Interviewer: What is the target, and where does the binder sit on it?

Designer: It is a cupin domain-containing protein from Actinomycetota. The site is a pocket lined by strands, together with neighbouring loops and a short helical stretch. An 89-residue minibinder meets it with its third and fourth helices and its C-terminal tail.

Interviewer: The target sequence is: MGPYTIFHAHELDWQPRREGDPRLAAGLADGLTQSRANLFRYPPGAVGRRHVDPIQEEVFVVLAGTLTVHLGEGDAPERHELAAGSVLAVRPGTALQLSNRGEEELRLFIYGAPPERGETTFLPPIG

The starting binder is: GPFAKFRSKAKKLAKVFEKAPEENKKKIEELQKEAEGMGEDENKMAKIMLQIKAVVEDALKKVKDKKLREKIEEAFFKVRSVYNNMSPH

How certain is what follows?

Designer: The structures and binding effects are computed, not measured, and may be mistaken.

Interviewer: What does p.His89Phe do to the binder?

Designer: Predicted binding is weaker. The binder's last residue, His89, sits in the target's pocket among Phe40, Phe60, Leu98 and Ile110, and hydrogen bonds to Glu58. Phenylalanine loses that bond and most of the packing, which suggests the pocket needs a polar partner despite its hydrophobic lining.

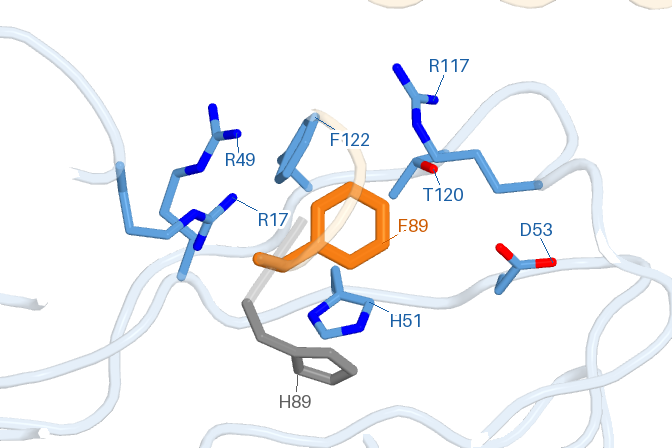
The binder's p.His89Phe substitution, with the old side chain gray, the new one orange, and target residues including Arg17, Arg49 and His51 blue. In every panel, a dashed line is a polar contact in that particular model; the text counts only contacts that most of the models share.

Interviewer: And p.Ala46Ile/p.Met86Gln?

Designer: Predicted binding is about the same, so the start remains the running best. On helix 3, Ile46 adds contact with target Arg117, but the binder's Asn43 loses its hydrogen bond to target Thr120, perhaps an even trade. In the tail, Gln86 keeps the backbone bond that methionine makes to Arg117.

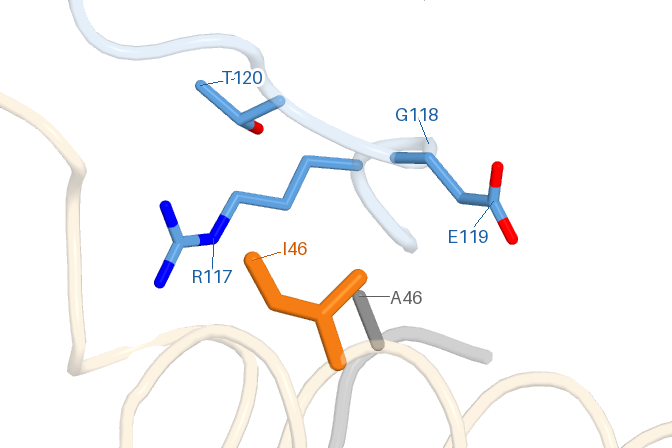
The p.Ala46Ile substitution beside target Arg117, Gly118, Glu119 and Thr120.

Interviewer: What about p.Arg80Lys/p.Asn84Leu, on helix 4?

Designer: This variant is expected to be a weaker binder. Lys80 keeps the salt bridge to target Glu116 but lacks arginine's packing and hydrogen bond at target Thr33. Leu84 still rests against target Pro115. Arginine's broader charged group may link both parts of the site better, though either substitution could be responsible.

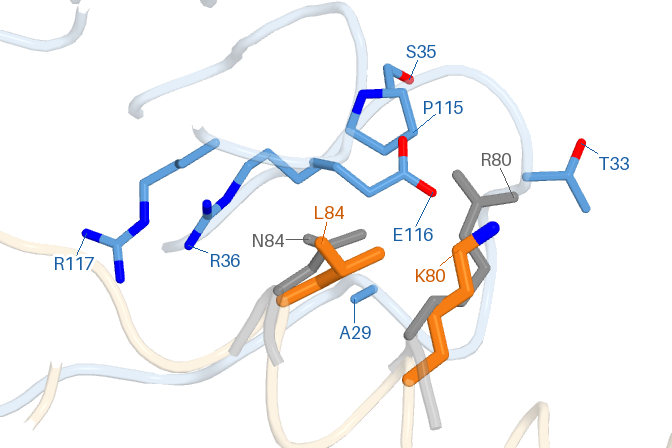
The p.Arg80Lys/p.Asn84Leu pair with target Thr33, Arg36, Pro115 and Glu116.

Interviewer: How does p.Tyr83His fare?

Designer: Predicted binding is stronger, and this becomes the running best. On helix 4, Tyr83 lies against target Glu116 and Arg117 and bonds to the latter's backbone. The smaller histidine keeps only the Glu116 contact, while the binder's Glu42 and Leu50 gain packing on that target loop. The loop may settle differently, but the contacts do not clearly explain the gain.

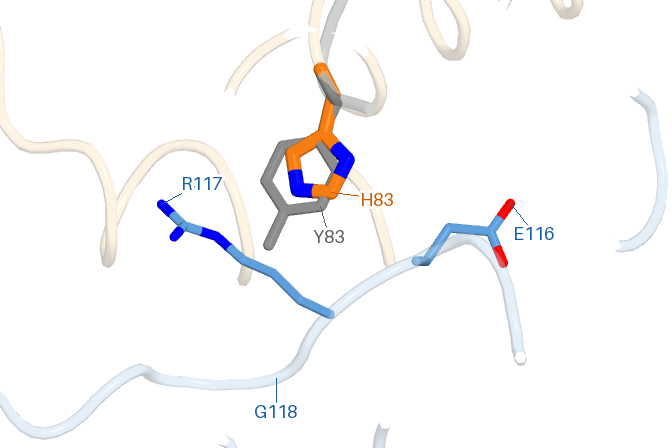
The p.Tyr83His substitution beside target Glu116, Arg117 and Gly118.

Interviewer: And p.Lys47Arg/p.Asn84Ala?

Designer: It is expected to be a stronger binder, so both substitutions join His83 in the running best. Where Lys47 on helix 3 only grazes target Glu119, arginine forms a salt bridge. Ala84 makes lighter contact with target Pro115 than asparagine does, and the binder's Arg80 now reaches that proline. The charge pair, the reduced bulk or both may help.

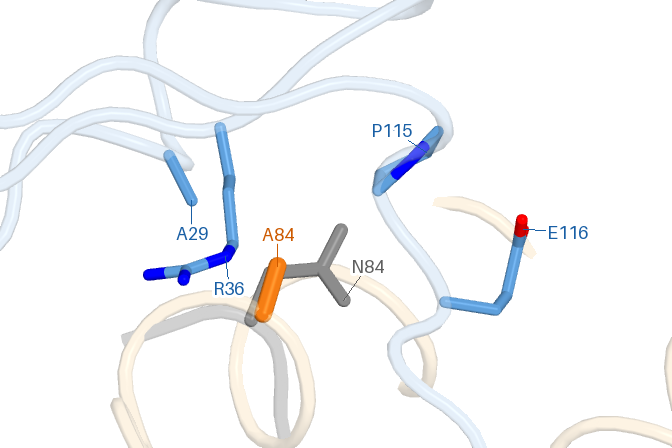
The p.Asn84Ala substitution among target Ala29, Arg36, Pro115 and Glu116.

Interviewer: What happens with p.Glu42Asp/p.Lys53Met, on helix 3?

Designer: Predicted binding is weaker. Glu42 pairs with target Arg49 and Arg117 and leans on Phe122. The shorter aspartate pairs with target Arg18 and Arg49, giving up the other two. Met53 still touches target Glu116 but cannot form lysine's salt bridge. Reach at one position and charge at the other may both matter.

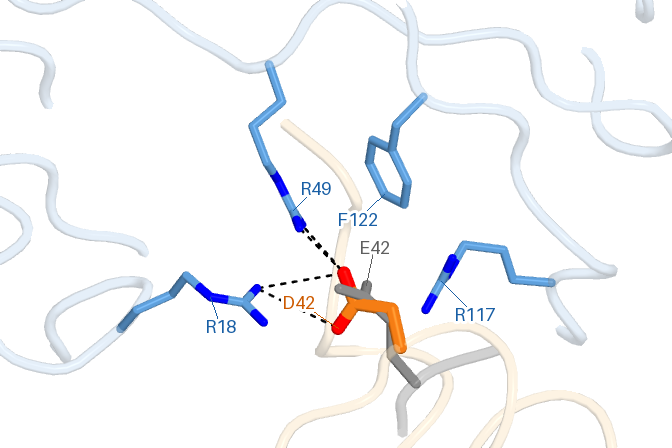
The p.Glu42Asp substitution with target Arg18, Arg49, Arg117 and Phe122.

Interviewer: And p.Met86Gln/p.Pro88Glu, in the tail?

Designer: Predicted binding is essentially unchanged, and neither is kept. Residue 86 hardly meets the target in either form. Glu88 gains a salt bridge to target Arg36 but sits near the target's acidic Asp53 and Glu58, so attraction and repulsion may cancel.

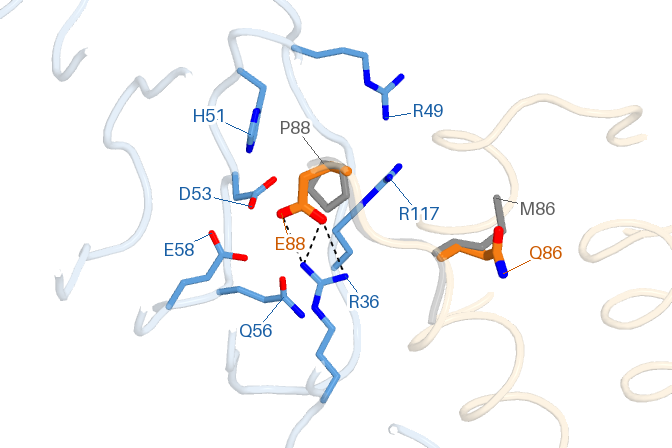
The p.Met86Gln/p.Pro88Glu pair with target Arg36, His51, Asp53, Glu58 and Arg117.

Interviewer: What does p.Glu42Arg/p.Phe76Leu give?

Designer: The result is expected to be a weaker binder. Arg42 hydrogen bonds to target Thr120, but it replaces glutamate's salt bridges with a positive charge beside target Arg49. Position 76, on helix 4, loses only a glancing contact with target Glu116, so the charge reversal seems the likelier cause.

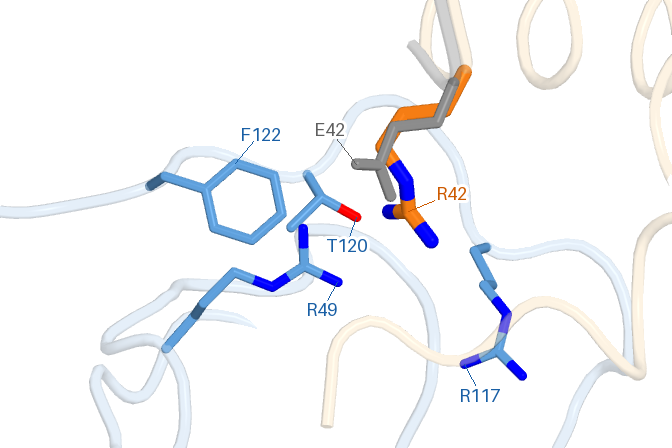
The p.Glu42Arg substitution with target Arg49, Arg117, Thr120 and Phe122.

Interviewer: How about p.Arg80Tyr/p.Met86Trp?

Designer: Predicted binding is much weaker. Tyr80 retains contact with target Pro115 but loses arginine's hold on Thr33 and Glu116. Trp86 gains packing against target Arg17. As with lysine at position 80, the loss at Thr33 is a plausible cause, although the bulky tryptophan could contribute.

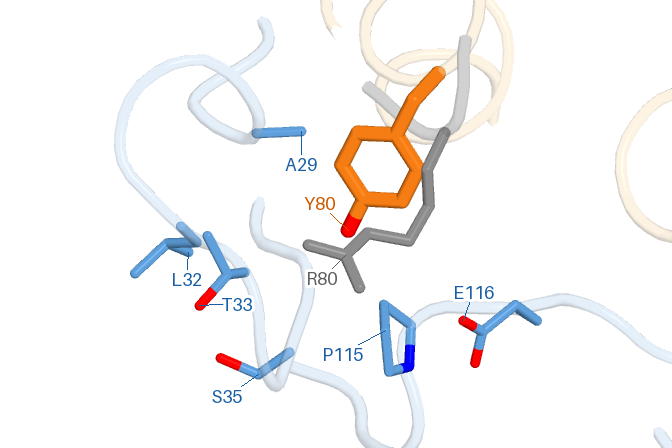
The p.Arg80Tyr substitution near target Thr33, Pro115 and Glu116.

Interviewer: And p.Asn85Gln/p.His89Leu?

Designer: That variant is expected to be a weaker binder. Asn85, on helix 4, hydrogen bonds to the backbone of target Leu28 and Ala29, whereas the longer glutamine bonds to Asp30. Leu89 preserves much of the pocket packing but cannot bond to target Glu58. Both substitutions remove polar contacts that probably help position the binder.

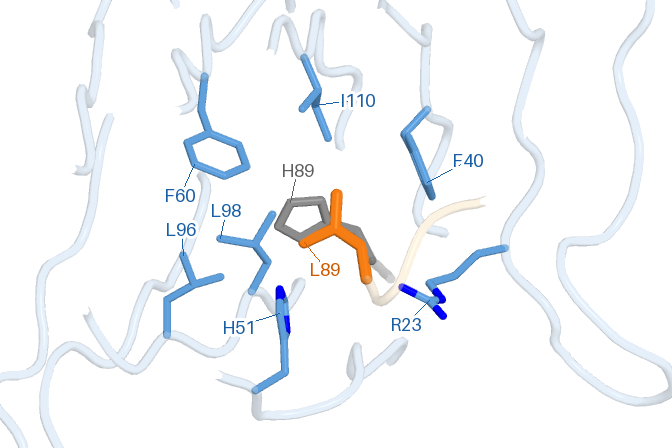
The p.His89Leu substitution among target Phe40, His51, Phe60, Leu98 and Ile110.

Interviewer: What about p.Phe77His/p.His89Asn?

Designer: Predicted binding is stronger, and both enter the running best. On helix 4, His77 keeps phenylalanine's packing against target Met1 and Asp30 and adds a hydrogen bond to the Asp30 backbone. Asn89 touches less of the pocket than histidine but still bonds to target Glu58. The binder's Ser81 also gains a bond to Asp30, while its Arg80 loses the salt bridge to target Glu116. The added hydrogen bonds may explain the gain, but neither substitution can be credited alone.

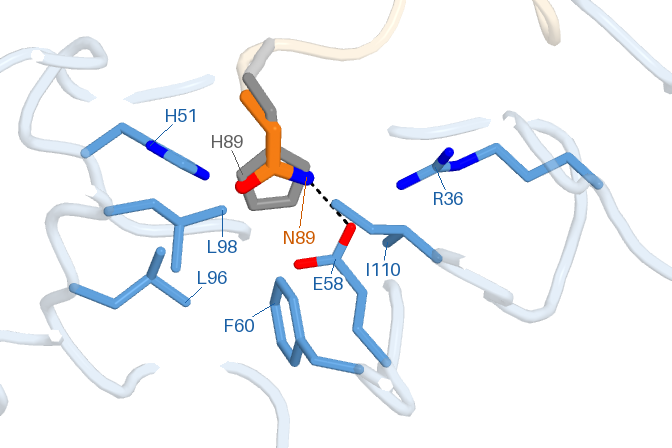
The p.His89Asn substitution among target His51, Glu58, Leu98 and Ile110.

Interviewer: What does p.Pro88Tyr do?

Designer: It is expected to bind about as well, so proline stays. Both rings lie against target His51, Arg117, Thr120 and Phe122. Tyrosine adds a bond to the backbone of target Gly118, but the bond to target Arg49 goes, as do several contacts of the binder's Glu42. The changes appear to balance.

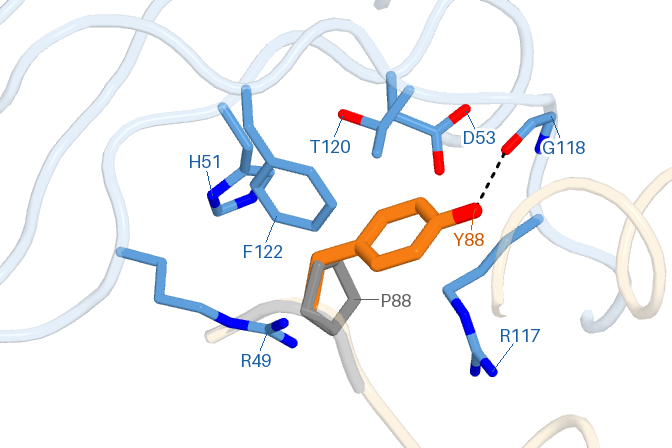
The p.Pro88Tyr substitution with target His51, Arg117, Gly118 and Phe122.

Interviewer: And p.Asn85Leu/p.Asn89Trp?

Designer: This is expected to be a far weaker binder. Leu85 loses asparagine's bonds to the backbone of target Leu28 and Ala29. Trp89 contacts more of the pocket and still bonds to target Glu58, so that bond alone is no guarantee. The cost may come from position 85, from fitting so large a ring, or from both.

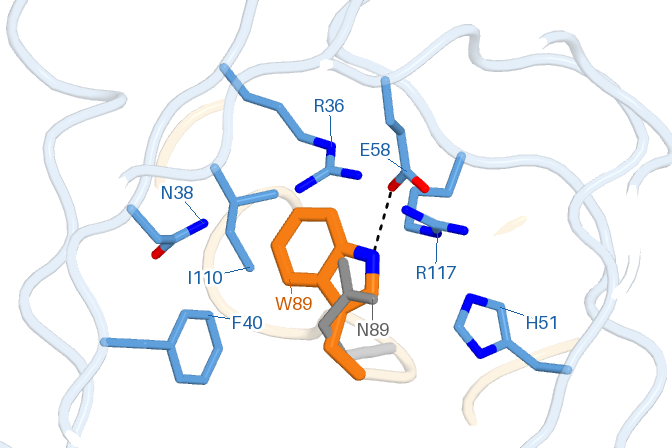
The p.Asn89Trp substitution among target Arg36, Asn38, Phe40, His51 and Glu58.

Interviewer: How does p.Glu42Lys/p.Lys53Leu compare?

Designer: Predicted binding is much weaker. Neither new side chain keeps a lasting contact with the target. The salt bridges from position 42 to target Arg49 and Arg117 disappear, along with the one from position 53 to Glu116. This suggests that helix 3 relies on complementary charges.

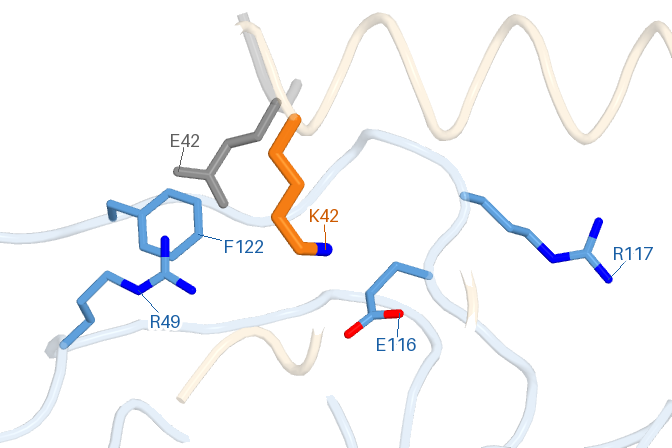
The p.Glu42Lys substitution with target Arg49, Glu116, Arg117 and Phe122.

Interviewer: What about p.Glu42Asn/p.Pro88Ile?

Designer: Here predicted binding is weaker. Neutral Asn42 makes a backbone hydrogen bond to target Arg117 in place of the salt bridges. Ile88 packs much as proline does but loses the bond to target Arg49. The missing negative charge is a likely contributor.

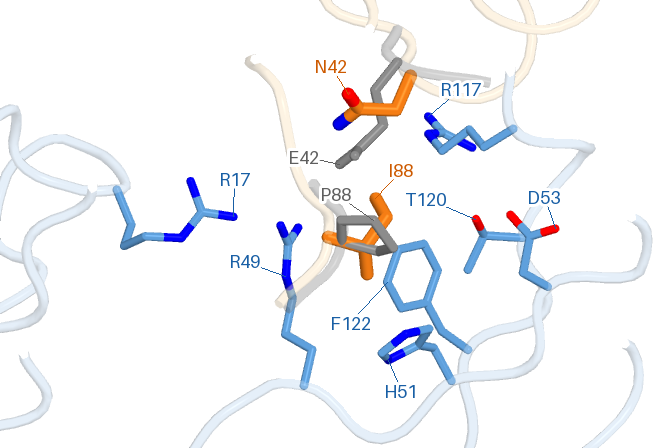
The p.Glu42Asn/p.Pro88Ile pair with target Arg49, His51, Arg117 and Phe122.

Interviewer: And p.Ala46Leu/p.Ala84Ser?

Designer: The variant is expected to be a much weaker binder. Leu46 extends alanine's contact with target Gly118 to Arg117 and Glu119, and Ser84 swaps packing on target Pro115 for a bond to its backbone. The binder's Glu42 and Met86 each lose a contact with Arg117. Crowding is possible, but the contacts do not account for so large a drop.

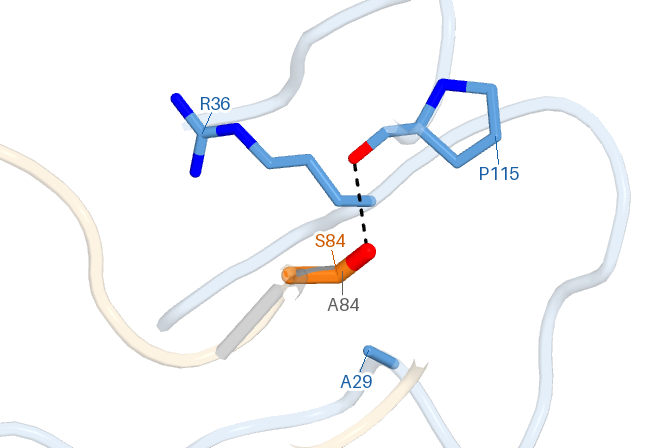
The p.Ala84Ser substitution beside target Ala29, Arg36 and Pro115.

Interviewer: What happens with p.His77Asn/p.Ala84Tyr?

Designer: Predicted binding is far weaker. Asn77 loses histidine's hold on target Asp30 and only brushes Met1. Tyr84 leaves target Arg36 and bonds to Glu116, while the binder's Arg80 loses its bond to target Thr33. The large ring may displace helix 4, though its effect cannot be separated from that of Asn77.

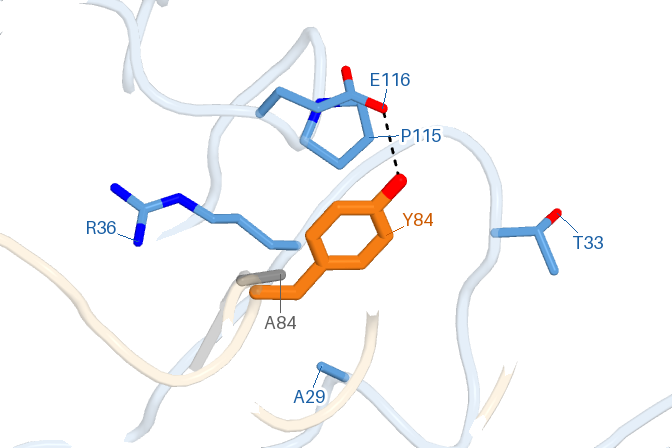
The p.Ala84Tyr substitution with target Thr33, Arg36, Pro115 and Glu116.

Interviewer: Which design is best overall?

Designer: The one carrying p.Lys47Arg/p.Phe77His/p.Tyr83His/p.Asn84Ala/p.His89Asn. It is expected to be a much stronger binder than the start, and its interface is modelled with confidence.

Its sequence is: GPFAKFRSKAKKLAKVFEKAPEENKKKIEELQKEAEGMGEDENKMARIMLQIKAVVEDALKKVKDKKLREKIEEAFHKVRSVHANMSPN

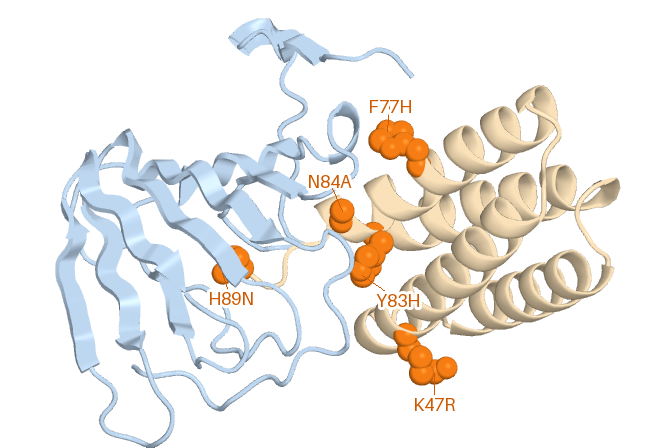
The whole final complex, with the target pale blue, the binder pale orange and the side chains that differ from the start as orange spheres.

Interviewer: So what does this target want from a binder?

Designer: On helix 3, the predictions favor matched charges: Glu42 facing target Arg49 and Arg117, Arg47 facing target Glu119, and Lys53 facing target Glu116. On helix 4, they favor side chains that bond to the target's backbone, with the binder's His77, Arg80, His83 and Asn85 reaching Asp30, Thr33, Arg117 and the Leu28 to Ala29 stretch, respectively. Alanine suits binder positions 46 and 84, and position 89 does best with a compact polar side chain that reaches target Glu58. Positions 86 and 88 tolerate some variation.

The predictions argue against shortening, neutralizing or reversing the acid at 42, replacing Arg80 or Asn85, enlarging residue 84, or putting a purely hydrophobic or very large group at 89. Most of these preferences are inferred from paired substitutions, so the firmest are those seen alone: histidine over tyrosine at 83, and histidine over phenylalanine at 89.